Shaping an antibody Fv against a Clostridioides phage-related regulatory protein

This site on a phage-related regulatory protein from Clostridioides poses a problem of mixed chemistry. Its mostly helical surface sets aromatic and aliphatic side chains among many acidic groups and a few basic ones, so a binder has to cover greasy patches without stranding the charges beside them.

Target sequence: MTEDSTYKNPESIHEIIIRKLNSESGKNFKADLSITKALIDKRLKEGYSLEDFYKVIEAKVRRWRYTDMEIYIEPTILFGYEFESYLNEESSLSACNYGDMCYEDMY

Starting antibody: VH: EVKLVESGGDLVKPGGSLKLSCAASGFTFSSHTMSWVRQTPDKRLEWVATITGRSGIAYYPDSVKGRFTISRDNAKNTLYLQIDSLKSEDTAIYFCARGSGNVALGYWGQGTSVTVSS VL: DIVMTQSPATLSVTPGDRVSLSCRASQTNPSGFHWYQQKSHESPRLLIKFASTLESGIPSRFSGSGSGSDFTLSINSVEPEDVGVYYCQNLFLDTLTFGGGTKLEIK

Folding the sequences together gives this model.
Amino acid sequence: MTEDSTYKNPESIHEIIIRKLNSESGKNFKADLSITKALIDKRLKEGYSLEDFYKVIEAKVRRWRYTDMEIYIEPTILFGYEFESYLNEESSLSACNYGDMCYEDMY
Amino acid sequence: EVKLVESGGDLVKPGGSLKLSCAASGFTFSSHTMSWVRQTPDKRLEWVATITGRSGIAYYPDSVKGRFTISRDNAKNTLYLQIDSLKSEDTAIYFCARGSGNVALGYWGQGTSVTVSS
Amino acid sequence: DIVMTQSPATLSVTPGDRVSLSCRASQTNPSGFHWYQQKSHESPRLLIKFASTLESGIPSRFSGSGSGSDFTLSINSVEPEDVGVYYCQNLFLDTLTFGGGTKLEIK
């Protein structure tokens, strides 16, 4: 049995980004949703790169997976206009107590 | 503590211009997306502008595009809204707001009142 | 363009009642949906983010539900201090849209 019945052109940047998100999060988002494509395209037009998308995905999956925030690991939240804020989360979030089960800088 | 204080609201004539300010404190201003939301006399809330923290990318609804300009001075921790070609429908209380790490607006100022009247 | 329709426009209740406020978006919106309360002479206050996540400091009698285009704010036992106007807010393609509001009154 084969899971791949077709060979086609190289993946679109949308497919590449969503495959990364699905791989990191364990979810199954669709790359062909019009809102998802539109958000990715807006961030690309603003000058962000594929590597920037990877940074946001990796950072937010690391912080939110296995917490009560896990449901917010999804394209419309990650790739909205807070994208820059997520990309530049180099400082710790002040809402996290360092003695608790916080996944931020305590990982 | 996060604090946002708006100023610059006034009584102005149609066709005029006005610049609103929002003084921010209690957080790293340059790291946060900031928004302006207005409340018209019928109590309806309308988003009018958003600006990203460091890149300064601005977003507007079509209803105000071309007349409203959002800007920020990160060295002064101040957000601005320039309103040109004022119309009577711009009469509102203008709130400065900051997200809670997303587009949900968790922090609001007390607002500044703009009245456009002949 | 997203149209946000809130119903009812006004809701008159007795303290202790369980109430529900409805908000419908004209398009499916995966997760950019929030609820605000505004008491007389105050600024709006965030109650619920992402349709169902209660903001810190908000009483547990408030809850939110729904997905796609239909969302509900519930108060399981209304208190006199809950008088005010309630707004839903949606994000779609970097555009924020508020509902027209539901006024909650005590009989």

All structures and binding outcomes here are computed predictions, and none comes from an assay. Numbering is sequential along each chain. Antibody residues are marked heavy-chain or light-chain, and all others belong to the target. Each candidate is compared with the parent sequence, the best design so far, and its mutations are dropped unless it takes over that role.

1. Problem: What does heavy-chain I57->N + light-chain T53->I do? Solution: Predicted binding is weaker. In CDR-H2, asparagine gives up isoleucine's packing against target E46 and Y48. In CDR-L2, the new isoleucine meets I71 but lacks the hydroxyl that bonded to Y72. The antibody shifts and heavy-chain Y59 loses its bond to R43, so several losses may contribute.

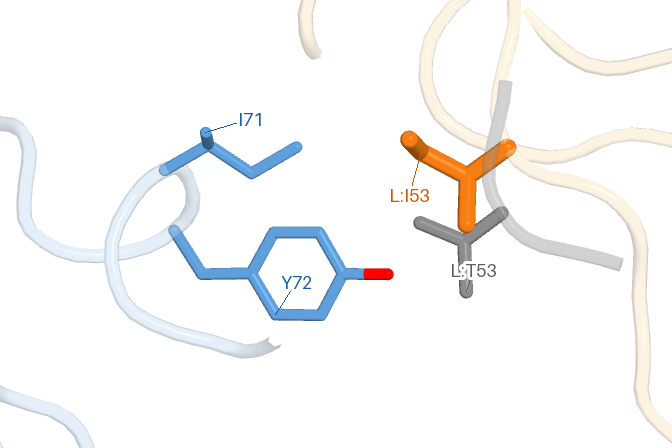
Light-chain T53->I near I71 and Y72, with the old side chain gray, the new one orange and target residues blue. The close-ups each come from a single predicted structure, whose polar contacts are dashed; the text follows the consensus of the predictions, so the two can differ.

2. Problem: How does heavy-chain T50->L + S55->N fare? Solution: Predicted binding is far weaker, with no reliable placement of the antibody. In the parent sequence, this CDR-H2 threonine rests against target Y81 and the serine hydrogen-bonds to E84 through backbone and side chain. Larger residues may crowd either spot.

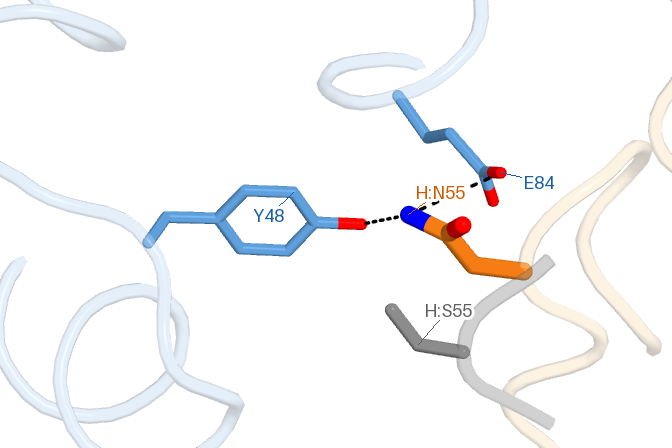
Heavy-chain S55->N with target Y48 and E84.

3. Problem: What follows from heavy-chain T50->Y + light-chain D94->Q? Solution: Computed binding weakens sharply, and the complex is uncertain. Neutral glutamine cannot reproduce the CDR-L3 aspartate's salt bridges to target K42 and R43, while tyrosine adds a ring where threonine already met Y81. Either could be responsible.

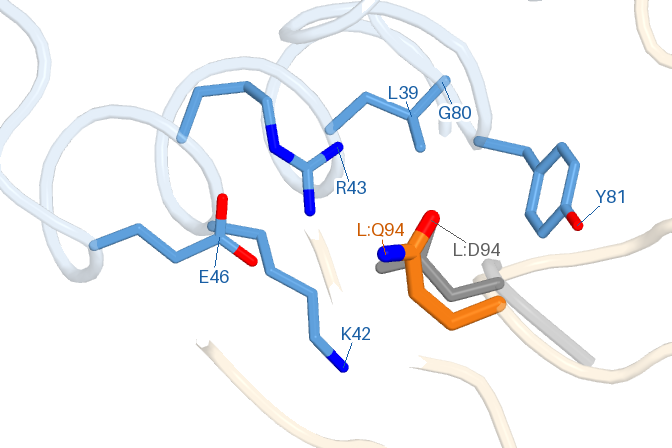
Light-chain D94->Q with target K42, R43, E46 and Y81.

4. Problem: What is the effect of heavy-chain G53->Q + N102->S? Solution: Predicted binding is essentially unchanged, and the parent sequence stays. The CDR-H2 glutamine lies against target E84 and hydrogen-bonds to S85, while the CDR-H3 serine only grazes E82 and Y86, as asparagine did. The added contacts bring no evident net gain.

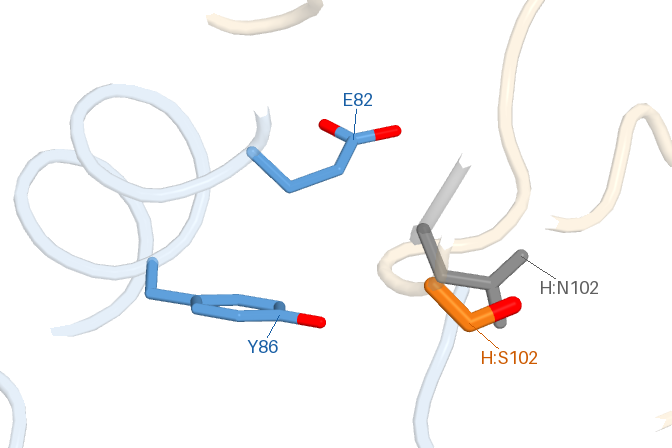
Heavy-chain N102->S with target E82 and Y86.

5. Problem: How does heavy-chain N102->F + light-chain T53->S compare? Solution: This candidate is predicted to bind more weakly. Phenylalanine reaches the hydrophobic side chains of target W64, M69 and Y72. Serine keeps the hydrogen bond to Y72 but loses threonine's packing, and light-chain P30 leaves T76. Those losses may outweigh the new aromatic contact.

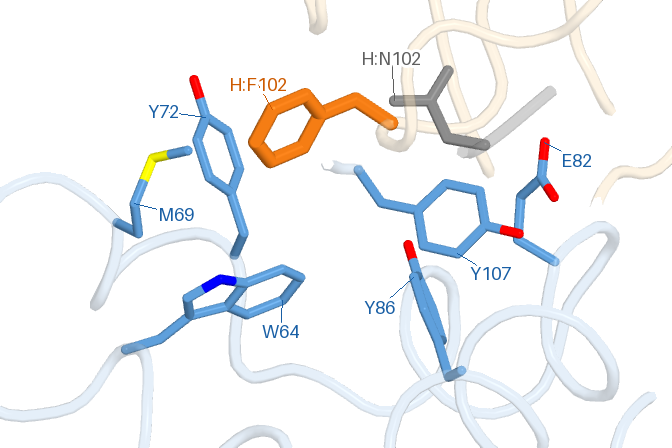
Heavy-chain N102->F with target W64, M69 and Y72.

6. Problem: What happens with heavy-chain G53->D + I57->F + Y59->W + light-chain F50->R? Solution: Modelled binding is weaker, and the antibody sits differently. The aspartate bonds to the backbone of target L50 and E51, both new aromatics meet K45 instead of E46, and arginine pairs with E84 where phenylalanine had covered Y72 and I77. The new arrangement appears a poor exchange for the original packing.

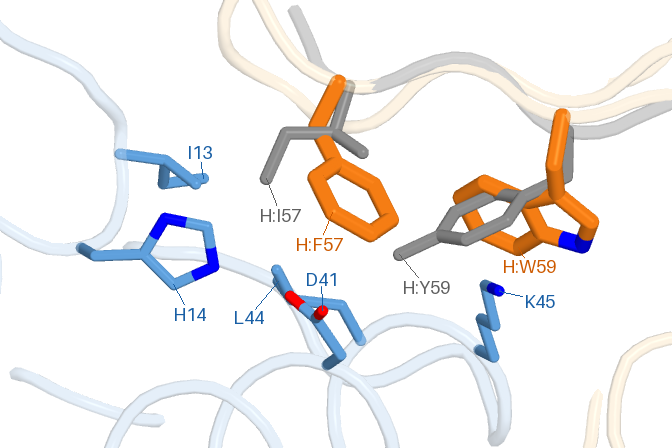
Heavy-chain I57->F + Y59->W with target D41, L44 and K45, the old binder overlaid on the new pose.

7. Problem: What comes of heavy-chain G99->A + G101->E? Solution: Predicted binding is much weaker, and no dependable complex emerges. The first of these CDR-H3 glycines had no steady contact, and the second bonded to target Y86 through its backbone. Glycine permits tight turns, so an altered loop shape is a possible cause.

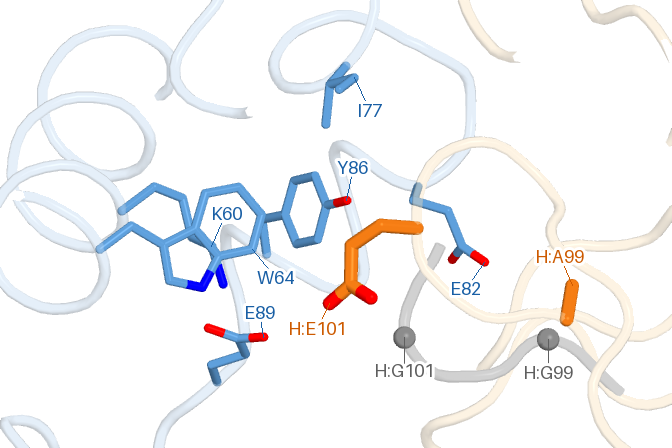
Heavy-chain G99->A + G101->E overlaid on the earlier pose, with target W64, E82, Y86 and E89.

8. Problem: What does heavy-chain G101->L + V103->G change? Solution: Binding is computed to be weaker. Leucine meets target Y72, but the backbone bond to Y86 goes. Glycine trades valine's packing against Y81 and E82 for a backbone bond to Y81. Heavy-chain T50, I57 and Y59 also lose contacts, suggesting that the cost spreads beyond CDR-H3.

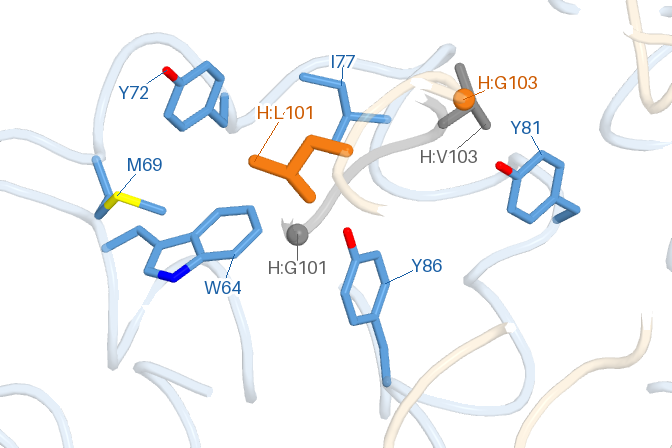
Heavy-chain G101->L + V103->G with target Y72, Y81 and Y86, the old binder overlaid on the new pose.

9. Problem: How does heavy-chain G56->Y + light-chain T53->K fare? Solution: Predicted binding is stronger, and this candidate becomes the parent sequence. Lysine exchanges threonine's contacts with target Y72 for a salt bridge to D68 and packing against M69, a natural fit for a long hydrocarbon stem with a positive tip. The CDR-H2 tyrosine finds no steady partner, but the two contributions are not separated.

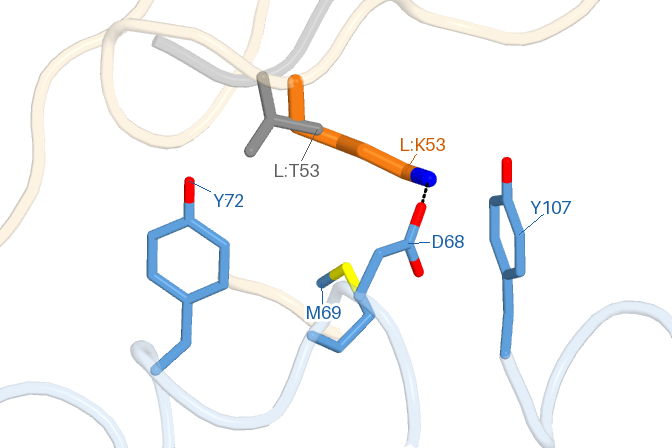
Light-chain T53->K with target D68, M69 and Y72.

10. Problem: What follows from heavy-chain G99->A + light-chain G32->F? Solution: Far weaker binding is predicted, without a trustworthy placement. The heavy-chain glycine only brushed target E82, and the CDR-L1 glycine had no steady contact, so lost contacts explain little. Added side chains may disturb the loops.

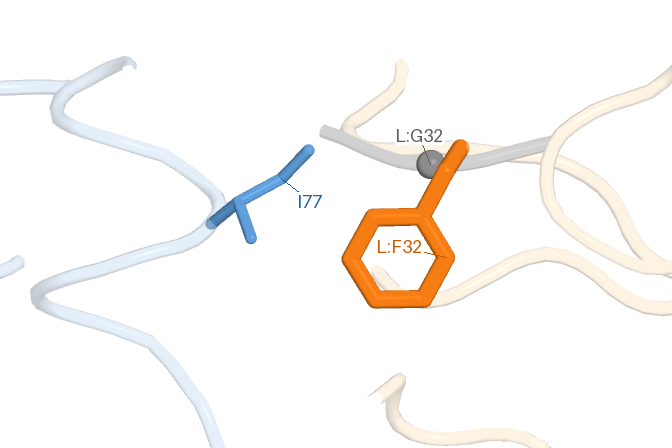
Light-chain G32->F with target I77.

11. Problem: What happens with heavy-chain T33->K + T52->Y + I57->N + light-chain S31->W? Solution: Modelled binding is far weaker, and the geometry is unresolved. The mutations remove threonines that hydrogen-bonded to target E82, S85 and E84, along with the isoleucine against E46 and Y48. Tryptophan also adds bulk near T76. No single cause can be picked out.

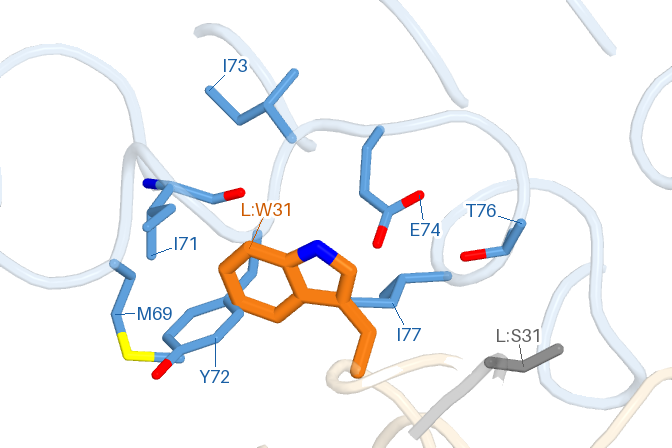
Light-chain S31->W overlaid on the earlier pose, with target E74, T76 and I77.

12. Problem: What comes of heavy-chain H32->Y + G101->E + V103->G + light-chain T95->I? Solution: Stronger binding is predicted, and all four mutations enter the parent sequence. Glutamate lies against target W64, glycine gives up packing against E82, and the tyrosine and isoleucine make no steady contact. Light-chain N29 and S31 gain hydrogen bonds to T76 and E74, respectively, so the benefit may be partly indirect. Both CDR-H3 mutations appear earlier in rejected candidates, which suggests that their company matters.

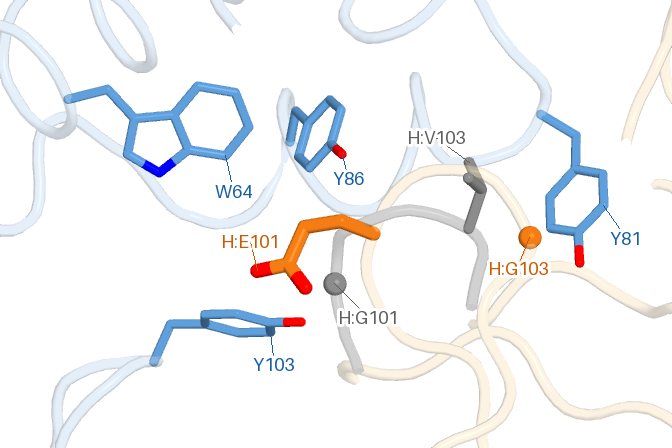
Heavy-chain G101->E + V103->G with target W64, Y81 and Y86, the old binder overlaid on the new pose.

13. Problem: How does heavy-chain R54->K + N102->R + light-chain K53->T + D94->E compare? Solution: Computed binding is much weaker, leaving no credible complex. Threonine cannot keep the salt bridge to target D68, and the replaced heavy-chain residues had packed against N88 and I77. Glutamate retains aspartate's charge, but its extra length may fit K42 and R43 poorly.

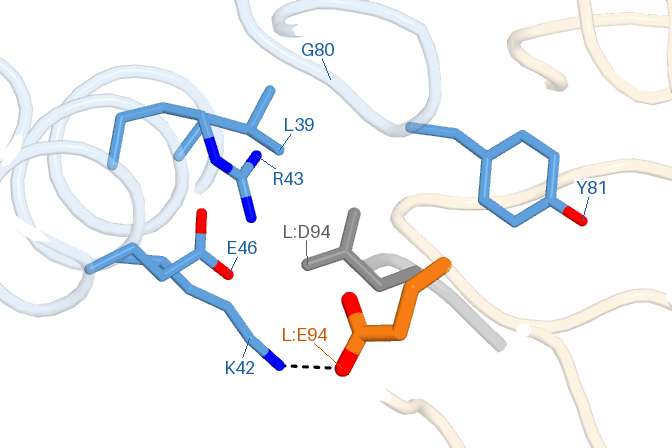
Light-chain D94->E with target K42, R43, E46 and Y81.

14. Problem: What does heavy-chain T33->V + Y56->G + I57->R + light-chain K53->T do? Solution: It greatly weakens predicted binding. In CDR-H1, valine still meets target Y81 but has no hydroxyl for E82 and S85. The light-chain salt bridge to D68 disappears, and heavy-chain E101 leaves W64. Arginine's new bond to the E46 backbone apparently does not compensate.

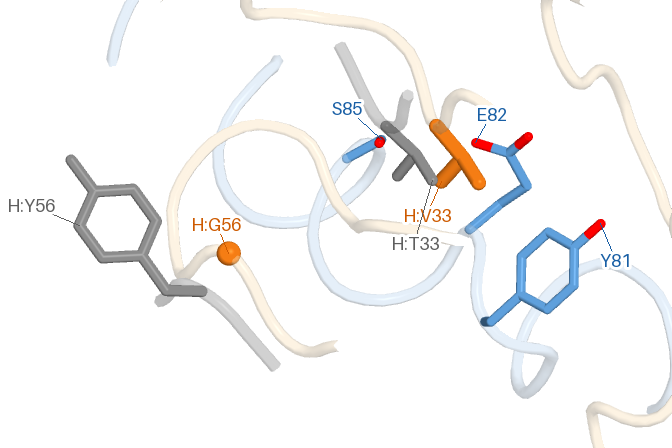
Heavy-chain T33->V + Y56->G with target Y81, E82 and S85.

15. Problem: What is the effect of heavy-chain A104->I + light-chain L96->I? Solution: Modelled binding is stronger, making this the parent sequence. The CDR-H3 isoleucine, like alanine, has no steady target contact, and the CDR-L3 isoleucine touches Y81 less than leucine did. Heavy-chain T33 gains packing against E82, while heavy-chain T52 and light-chain N29 lose hydrogen bonds. These contacts do not explain the gain.

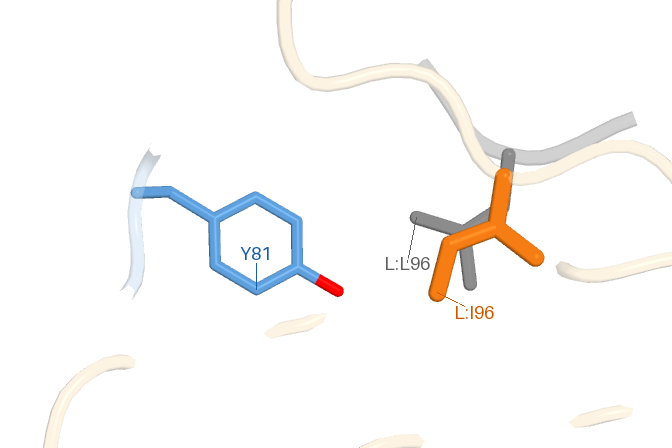
Light-chain L96->I with target Y81.

16. Problem: What happens with heavy-chain S100->F + E101->L + light-chain L91->Y + L93->W? Solution: Predicted binding is far weaker, with no settled placement. In the parent sequence, serine bonds to target E82 through its backbone, glutamate rests on W64 and Y86, and the leucines cover Y81, I35 and L39. Three new aromatic side chains may overfill this surface.

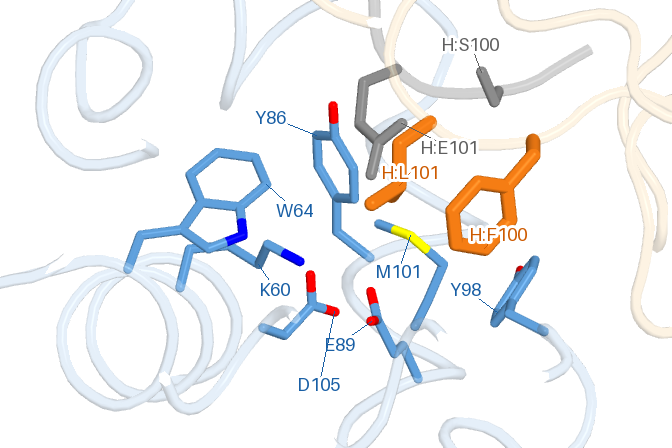
Heavy-chain S100->F + E101->L with target W64, Y86 and E89.

17. Problem: How does heavy-chain T33->P + light-chain S31->D fare? Solution: Binding is expected to be much weaker, and the structure is uncertain. Both mutations remove hydroxyls, which had bonded to target E82 and T76, respectively. Proline may also distort CDR-H1, and aspartate may be repelled by nearby E74.

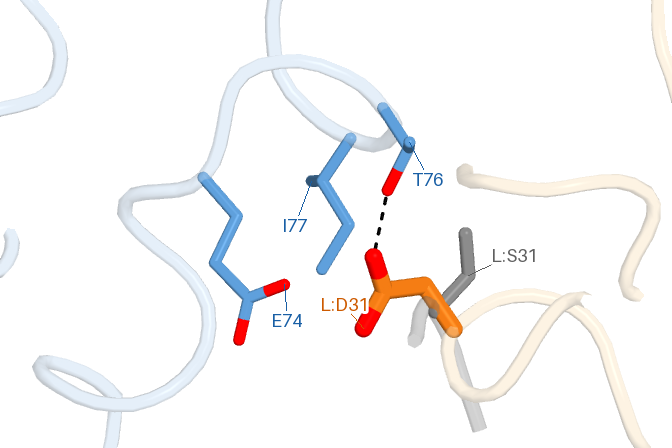
Light-chain S31->D with target E74, T76 and I77.

18. Problem: What follows from heavy-chain N102->R + light-chain P30->N? Solution: Computed binding weakens greatly, and no reliable arrangement is found. The original asparagine sat against target I77 and the proline against T76. Arginine may be too long for this spot, and losing proline may loosen CDR-L1.

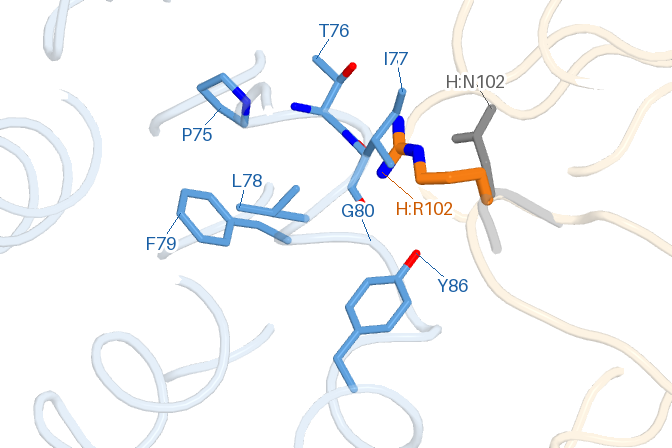
Heavy-chain N102->R overlaid on the earlier pose, with target T76, I77 and Y86.

The best design overall is candidate 15, with far stronger predicted binding than the start and a confidently modelled interface. It carries heavy-chain H32->Y + G56->Y + G101->E + V103->G + A104->I and light-chain T53->K + T95->I + L96->I.

Final antibody: VH: EVKLVESGGDLVKPGGSLKLSCAASGFTFSSYTMSWVRQTPDKRLEWVATITGRSYIAYYPDSVKGRFTISRDNAKNTLYLQIDSLKSEDTAIYFCARGSENGILGYWGQGTSVTVSS VL: DIVMTQSPATLSVTPGDRVSLSCRASQTNPSGFHWYQQKSHESPRLLIKFASKLESGIPSRFSGSGSGSDFTLSINSVEPEDVGVYYCQNLFLDIITFGGGTKLEIK

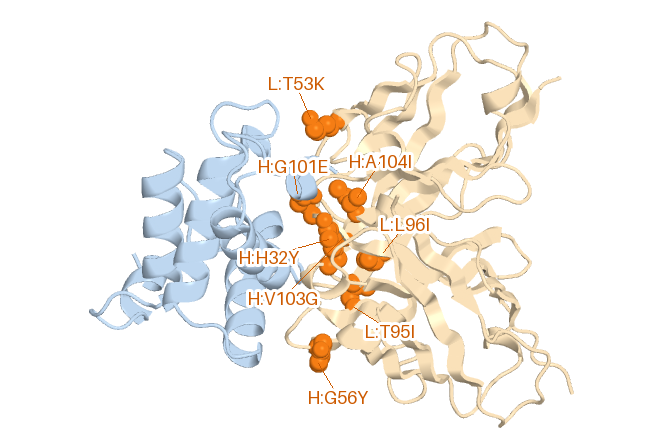
The whole final complex, with the target pale blue, the binder pale orange and side chains that differ from the start as orange spheres.

What does this target want from a binder? The predictions favor close packing around target Y81, supplied by heavy-chain T33, T50 and Y59 and light-chain L91 and D94. Hydrophobic side chains cover the neighbouring patches: light-chain F50 on Y72 and I77, light-chain F92 and L93 around I35 and L39, and heavy-chain I57 on Y48.

They also favor a short acid at light-chain 94 for K42 and R43, and lysine at light-chain 53 for D68. Small hydroxyl-bearing residues suit heavy-chain 33 and 55 and light-chain 31, where they bond to E82, E84 and T76. In CDR-H3, the favored combination sets heavy-chain E101 against W64 and Y86 and keeps a compact polar residue at heavy-chain 102.

Because mutations always come in groups here, advice on any one position is an inference. With that limit, the predictions disfavor removing those salt bridges or hydroxyls, replacing heavy-chain G99 with alanine, placing arginine at heavy-chain 102, and adding bulk at heavy-chain 50 or 100 or light-chain 31, 32, 91 or 93.